User: The target is an acyl-CoA thioesterase from Alcaligenaceae, with this sequence: MRWADADALNHLNNAVYFRYMEEGRISMFYTSHAPQSSQFGPVVVHCSCDFKKSIVYPATVRVTHRLIRIGRSSMEHEVDLSVVDGDKAELRAQGRSVMVWMDFKADKSHPWPADVLEALSRVMKR

The starting design is a 65-residue minibinder: PPDTRTAFLPLPDGTVLAFPVEPDEEAARRLGAEAPPHAVFLIRAVPIPREEAERRIAAGESDYR

Co-folded model of the target and the binder:
Amino acid sequence: MRWADADALNHLNNAVYFRYMEEGRISMFYTSHAPQSSQFGPVVVHCSCDFKKSIVYPATVRVTHRLIRIGRSSMEHEVDLSVVDGDKAELRAQGRSVMVWMDFKADKSHPWPADVLEALSRVMKR
Amino acid sequence: PPDTRTAFLPLPDGTVLAFPVEPDEEAARRLGAEAPPHAVFLIRAVPIPREEAERRIAAGESDYR
Repeated sequence: MRWADADALNHLNNAVYFRYMEEGRISMFYTSHAPQSSQFGPVVVHCSCDFKKSIVYPATVRVTHRLIRIGRSSMEHEVDLSVVDGDKAELRAQGRSVMVWMDFKADKSHPWPADVLEALSRVMKR
Repeated sequence: PPDTRTAFLPLPDGTVLAFPVEPDEEAARRLGAEAPPHAVFLIRAVPIPREEAERRIAAGESDYR
């Protein structure tokens, strides 16, 4: 399996890039202290990534989520992954994600609760 | 710090990639005046032995996702 090659340990495969995007997304909610619920939560409905240059670990990666569109029940972010070395940052991948606020009991989207939006606005700065 | 979390990703070779995630306040400020709303995080992916990851998960760090 090519995943198990020794070189694979030092170079990220494409799936790991999506993991960086996911972890940044989760951390937006985590650091916002948005209310948690078993009935409602965000669901990713679209995630894409343009892979520009490899990341070799160990690495410090800056993940920037920029809100480019917000709907009644959705958010779209553009996501940059850059490797940081001192003062320098080099863009390695750029992606997009769309998440939807979901009512899991009703199995459909639900408007963003005001308290969740307020919590997220404290993390997503201008 | 309460704003830091670590994620763990098992790798095929039996090691685990640790993803400590923290806000990057300085980078966010640098962007903020001219940018759309944004959140900026630093992730320091480091391979660690599986046993170390298991100890840290048991000690209360984030689980595998």

What is the site like?

Model: It is an exposed strand edge beside a helix. The binder's third strand pairs with that edge, with A39, F41, I43 and A45 making backbone hydrogen bonds to target H65, V63, V61 and A59. Binder side chains also cover the helix around target R19, Y20, E23 and M28. Every structure, gain, loss and neutral effect described here is a computational estimate, not a measurement.

User: Each round alters the best design so far, the parent sequence. What is the expected effect of L11E with F41M?

Model: They are expected to diminish binding greatly. In the parent sequence, binder F41 lies against target G24, S27 and M28, while binder L11 only grazes target W3 and Y57. The variant cannot be placed reliably, so its contacts are unknown. Losing the aromatic ring may matter, but so may the added charge.

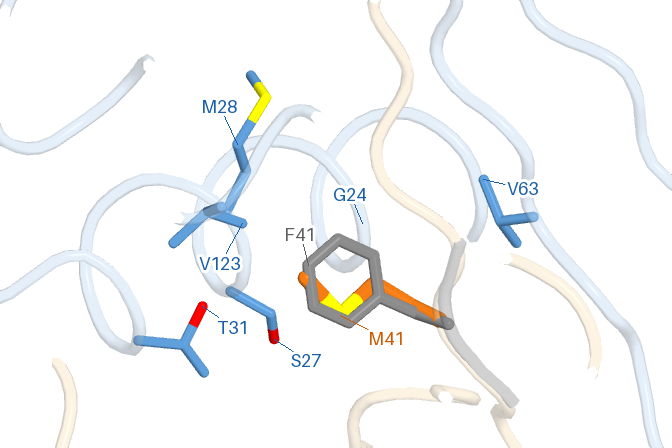
F41M near target G24, S27 and M28, with the old side chain gray, the new one orange and target residues blue. Only one of the repeated predictions is pictured each time, with dashes for its possible hydrogen bonds; the text follows the consensus of the predictions, so the two can differ.

User: Is P12V with F41V better, worse or the same as the parent sequence?

Model: Worse, by prediction. Binder P12 originally touches target W3 and A4, and again the variant has no dependable placement. Valine may be too short to fill the phenylalanine's space, though neither round isolates position 41. The starting design stays.

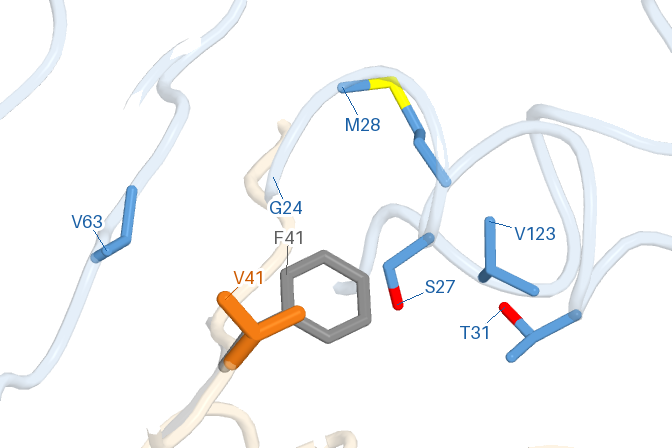
F41V beside target G24, S27, M28 and V63.

User: Tell me what F19L does to affinity.

Model: It raises predicted affinity and joins the parent sequence. On the binder's second strand, phenylalanine contacts target R19 and Y20, whereas leucine keeps only Y20. Binder A45 gains target Y57, binder P12 trades target W3 for L12, and binder R44 eases off target T60. A smaller hydrophobic side chain may let the sheet settle more comfortably.

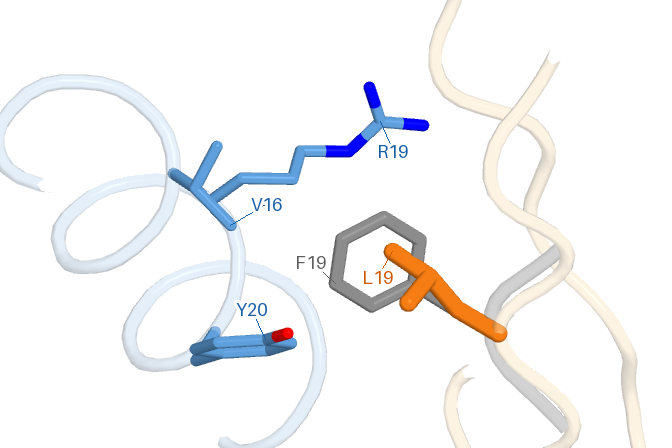
F19L with target V16, R19 and Y20.

User: What should H38P do to binding?

Model: It is expected to have essentially no effect, and histidine stays. Binder H38, at the start of the third strand, touches target R66 and hydrogen-bonds to the backbone of target K125. Proline, which has no hydrogen-bond donor, loses those bonds and rests on target T64 and R66. Binder P37 also loses its bond to target L67, but a new salt bridge from binder E34 to target R66 may compensate.

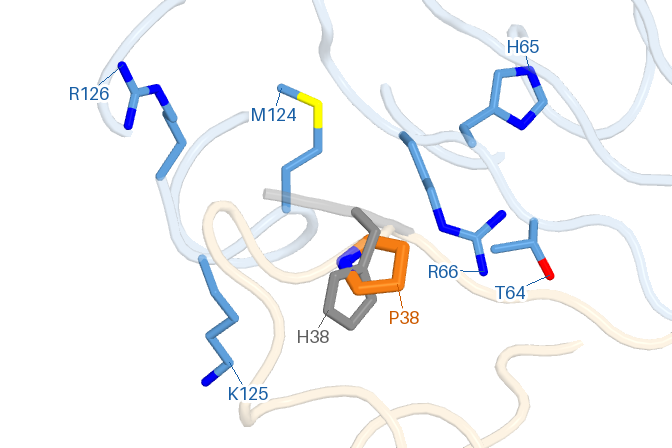
H38P among target T64, R66 and K125.

User: How does H38Y with A39Q compare with the parent sequence?

Model: It is predicted to bind worse, so neither is kept. Tyrosine contacts target T64 and R66 but gives up the bonds to K125. Glutamine retains alanine's contacts with target M28 and H65 and extends to V123 and M124. A polar amide may suit that greasy patch poorly, although the two changes cannot be separated.

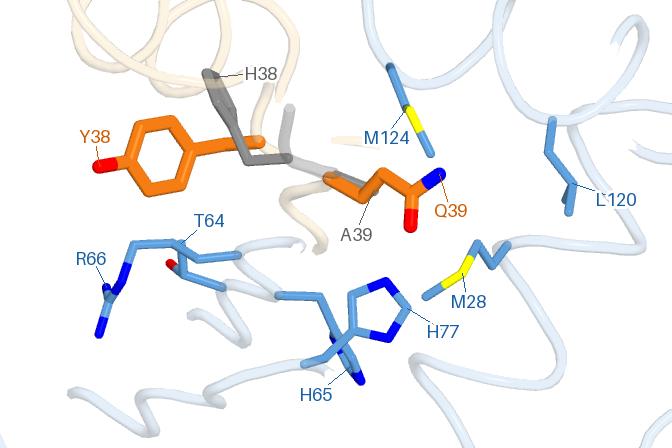
A39Q and H38Y near target M28, T64, R66 and M124.

User: What does P2T do to affinity?

Model: It leaves modelled affinity about unchanged, and proline stays. The backbone of binder P2 hydrogen-bonds to target Y30, which threonine merely brushes. This terminal loop contact seems to contribute little.

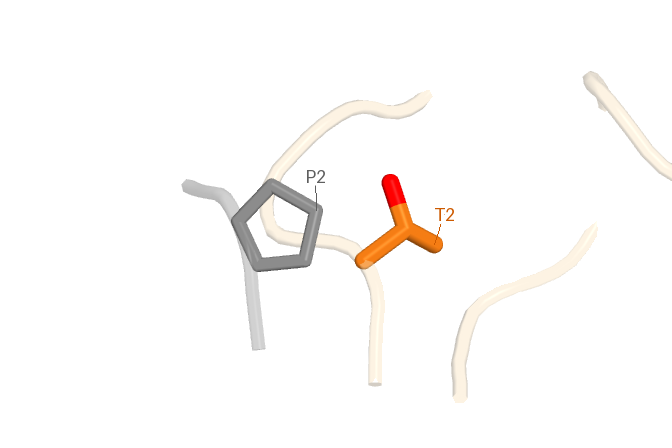
P2T, with the old binder laid onto the new pose and no target residue near enough to draw.

User: What effect is expected from L42Q?

Model: It is expected to diminish binding sharply and is dropped. Binder L42, on the pairing strand, leans on target R62, while the glutamine variant finds no trustworthy pose. Leucine plausibly covers the hydrocarbon stem of the arginine in a way an amide cannot.

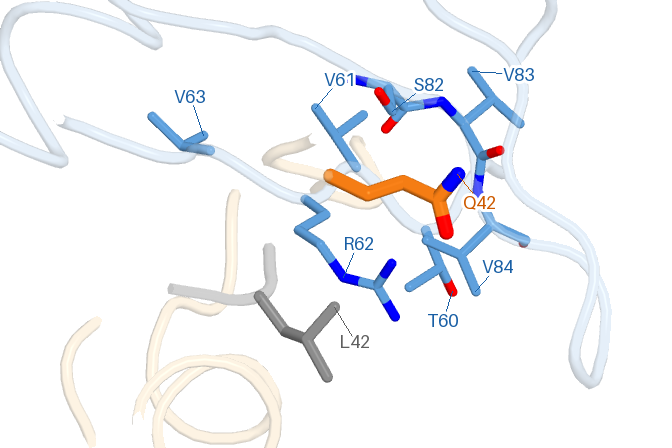
L42Q laid onto the earlier design's pose, near target T60, R62 and V84.

User: Is I48L better, worse or the same?

Model: Worse, as modelled. Neither residue holds a lasting target contact at this far end of the binder's third strand. However, binder A45 and P47 both lose target Y57, and binder P12 loses target L12, despite gains elsewhere at target S27 and M124. Isoleucine's branching near the backbone may help maintain the strand's shape.

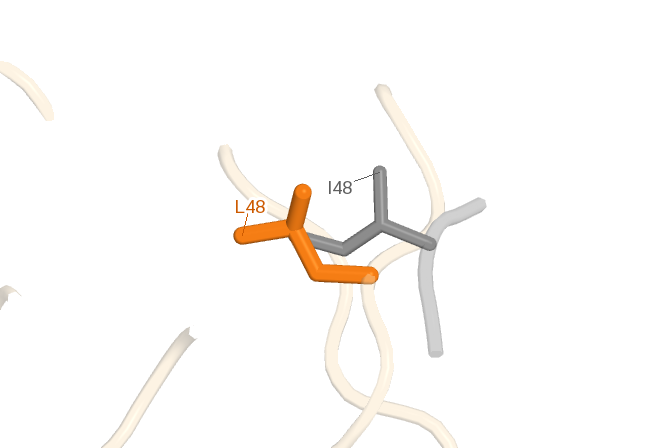
I48L, with no target residue close enough to draw.

User: Tell me what I48M does to affinity.

Model: It lowers predicted affinity, so I48 remains. Methionine also makes no persistent target contact, and the only difference is that binder P37 gains target M124. The contacts do not explain this, though it fits a preference for isoleucine in the strand.

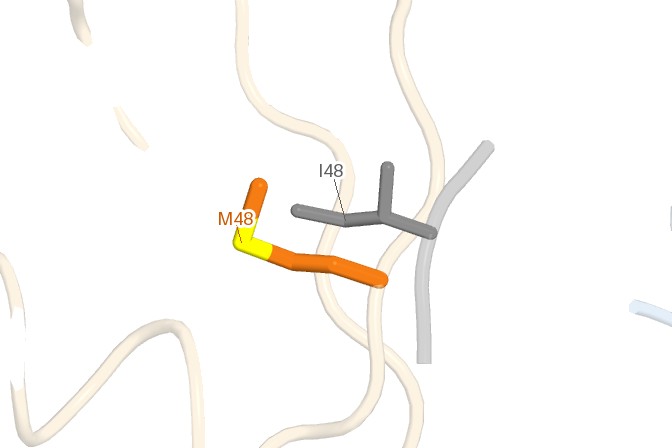
I48M, with no target residue within drawing range.

User: What is the expected effect of A39I?

Model: It is expected to enhance binding and is carried forward. Isoleucine preserves the backbone bond to target H65 and the contact with M28, and adds V123 and M124. Filling this hydrophobic patch apparently outweighs two losses: binder D3's contact with target T31, and one hydrogen bond from binder H38 to target K125.

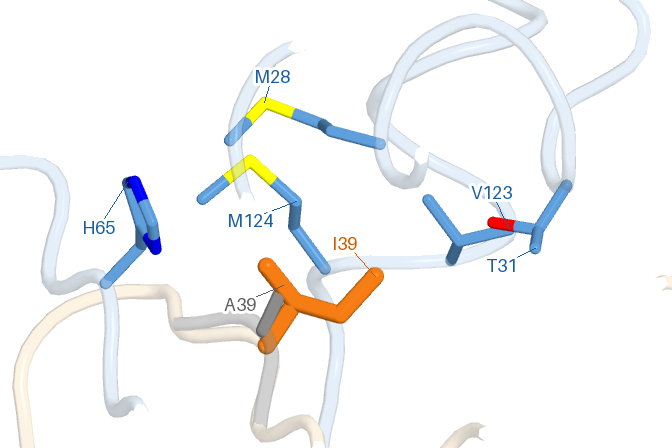
A39I with target M28, V123 and M124.

User: How does A27W compare with that parent sequence?

Model: It is predicted to be worse, so alanine stays. Both residues reach from the binder's helix to target R62, so the large ring finds no additional partner. Binder Y64 gains a hydrogen bond to target E23. Crowding is possible, but the contacts give no clear cause.

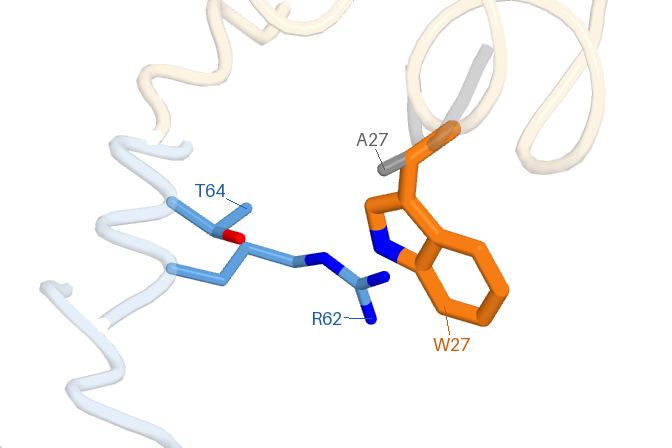
A27W beside target R62 and T64.

User: What does R44G do to affinity?

Model: It lowers computed affinity drastically and is discarded. Binder R44 only skims target A59 and T60, yet the glycine variant cannot be positioned with confidence. Glycine is flexible and forms strands poorly, so it may loosen the segment that pairs with the target.

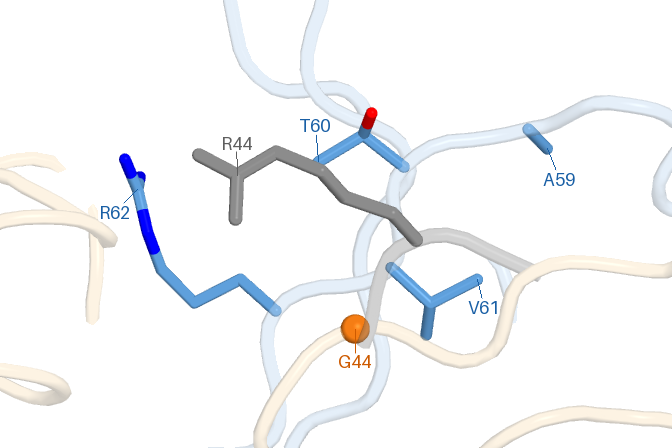
R44G laid onto the earlier design's pose, by target A59, T60, V61 and R62.

User: How is A7R expected to affect binding?

Model: It is expected to diminish binding and is not kept. On the binder's first strand, alanine touches target E23, and arginine adds a salt bridge to it. Binder R5 pairs with that glutamate from the start, so a second arginine may not repay the cost of confining a long, charged side chain.

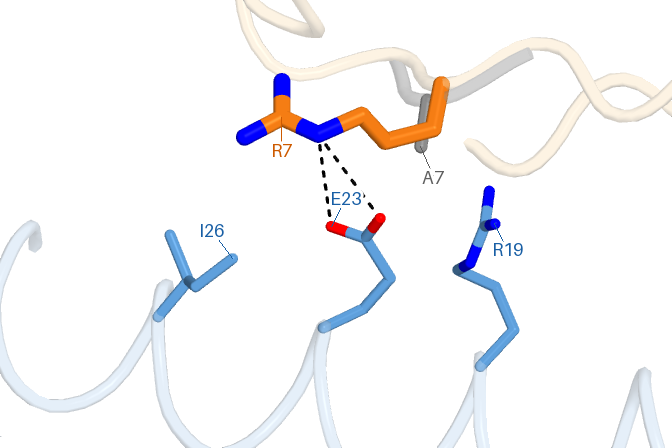
A7R near target R19, E23 and I26.

User: Is I39N better, worse or the same?

Model: Worse, by prediction, so isoleucine stays. Asparagine still touches target M28 and M124 and bonds to H65, but exchanges packing against V123 for a hydrogen bond to its backbone. Binder V40 also loses target T64. Together with the glutamine variant, this suggests that the patch rewards nonpolar bulk more than simply being reached.

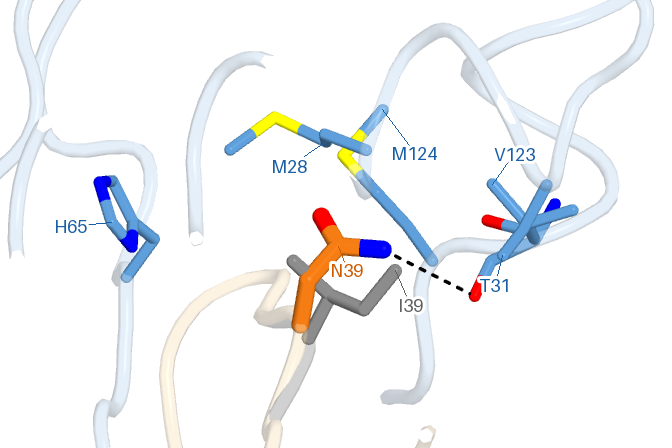
I39N with target M28, H65, V123 and M124.

User: Tell me what P20E with V21I does to affinity.

Model: The pair raises predicted affinity, and both enter the parent sequence. On the binder's second strand, V21 scarcely reaches target E23 and S27, whereas isoleucine settles against E23. Position 20 has no stable target contact either way. Binder D3 regains target T31 and binder H38 recovers its bond to target K125, while binder A7 loses target E23. Added packing could help, as could removing proline from a strand, so neither change can take the credit alone.

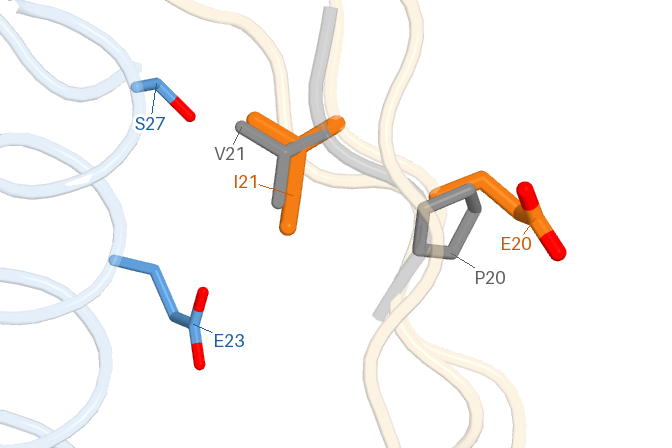
V21I and P20E, with target E23 and S27.

User: What is the expected effect of L42Y?

Model: It is expected to diminish binding, so leucine stays. Tyrosine spreads beyond target R62 to T60 and V84. However, target R62 loses its salt bridge with binder D24 and its contact with binder A27, and binder F41 loses target G24. The larger ring seems to disturb an arrangement that leucine supports.

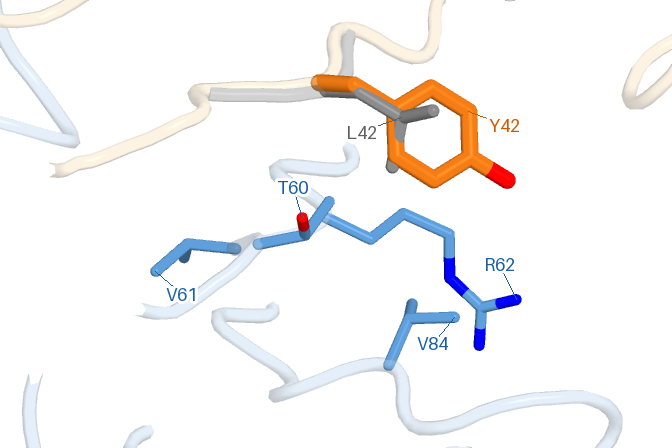
L42Y against target T60, R62 and V84.

User: Which design is best overall?

Model: The one carrying F19L, P20E, V21I and A39I, which is predicted to bind far better than the start and has a confidently modelled interface. Its sequence is: PPDTRTAFLPLPDGTVLALEIEPDEEAARRLGAEAPPHIVFLIRAVPIPREEAERRIAAGESDYR

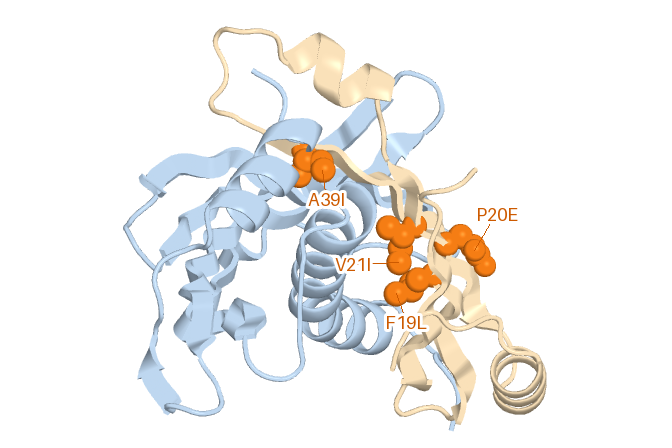
The final complex, with the target pale blue, the binder pale orange and side chains that differ from the start as orange spheres.

User: What does this target want from a binder?

Model: The predictions favor a well-formed strand paired with the target's edge through binder positions 39, 41, 43 and 45. Position 39 does best with hydrophobic isoleucine against target M28, V123 and M124. Phenylalanine at 41 appears worth keeping, although it is only replaced alongside other changes. Binder I43 and A45 cover target Y20 and Y57, with alternatives untested. Leucine is favored at binder 42, beside target R62, and at binder 19, beside target Y20, while binder E20 and I21 are favored as a pair.

The predictions argue against polar amides at binder 39 and 42, large rings at 27 and 42, arginine at 7, glycine at 44, and leucine or methionine at 48. Extra contacts alone do not ensure better predicted binding, and residues that hardly meet the target can still matter, probably by holding the strand in shape.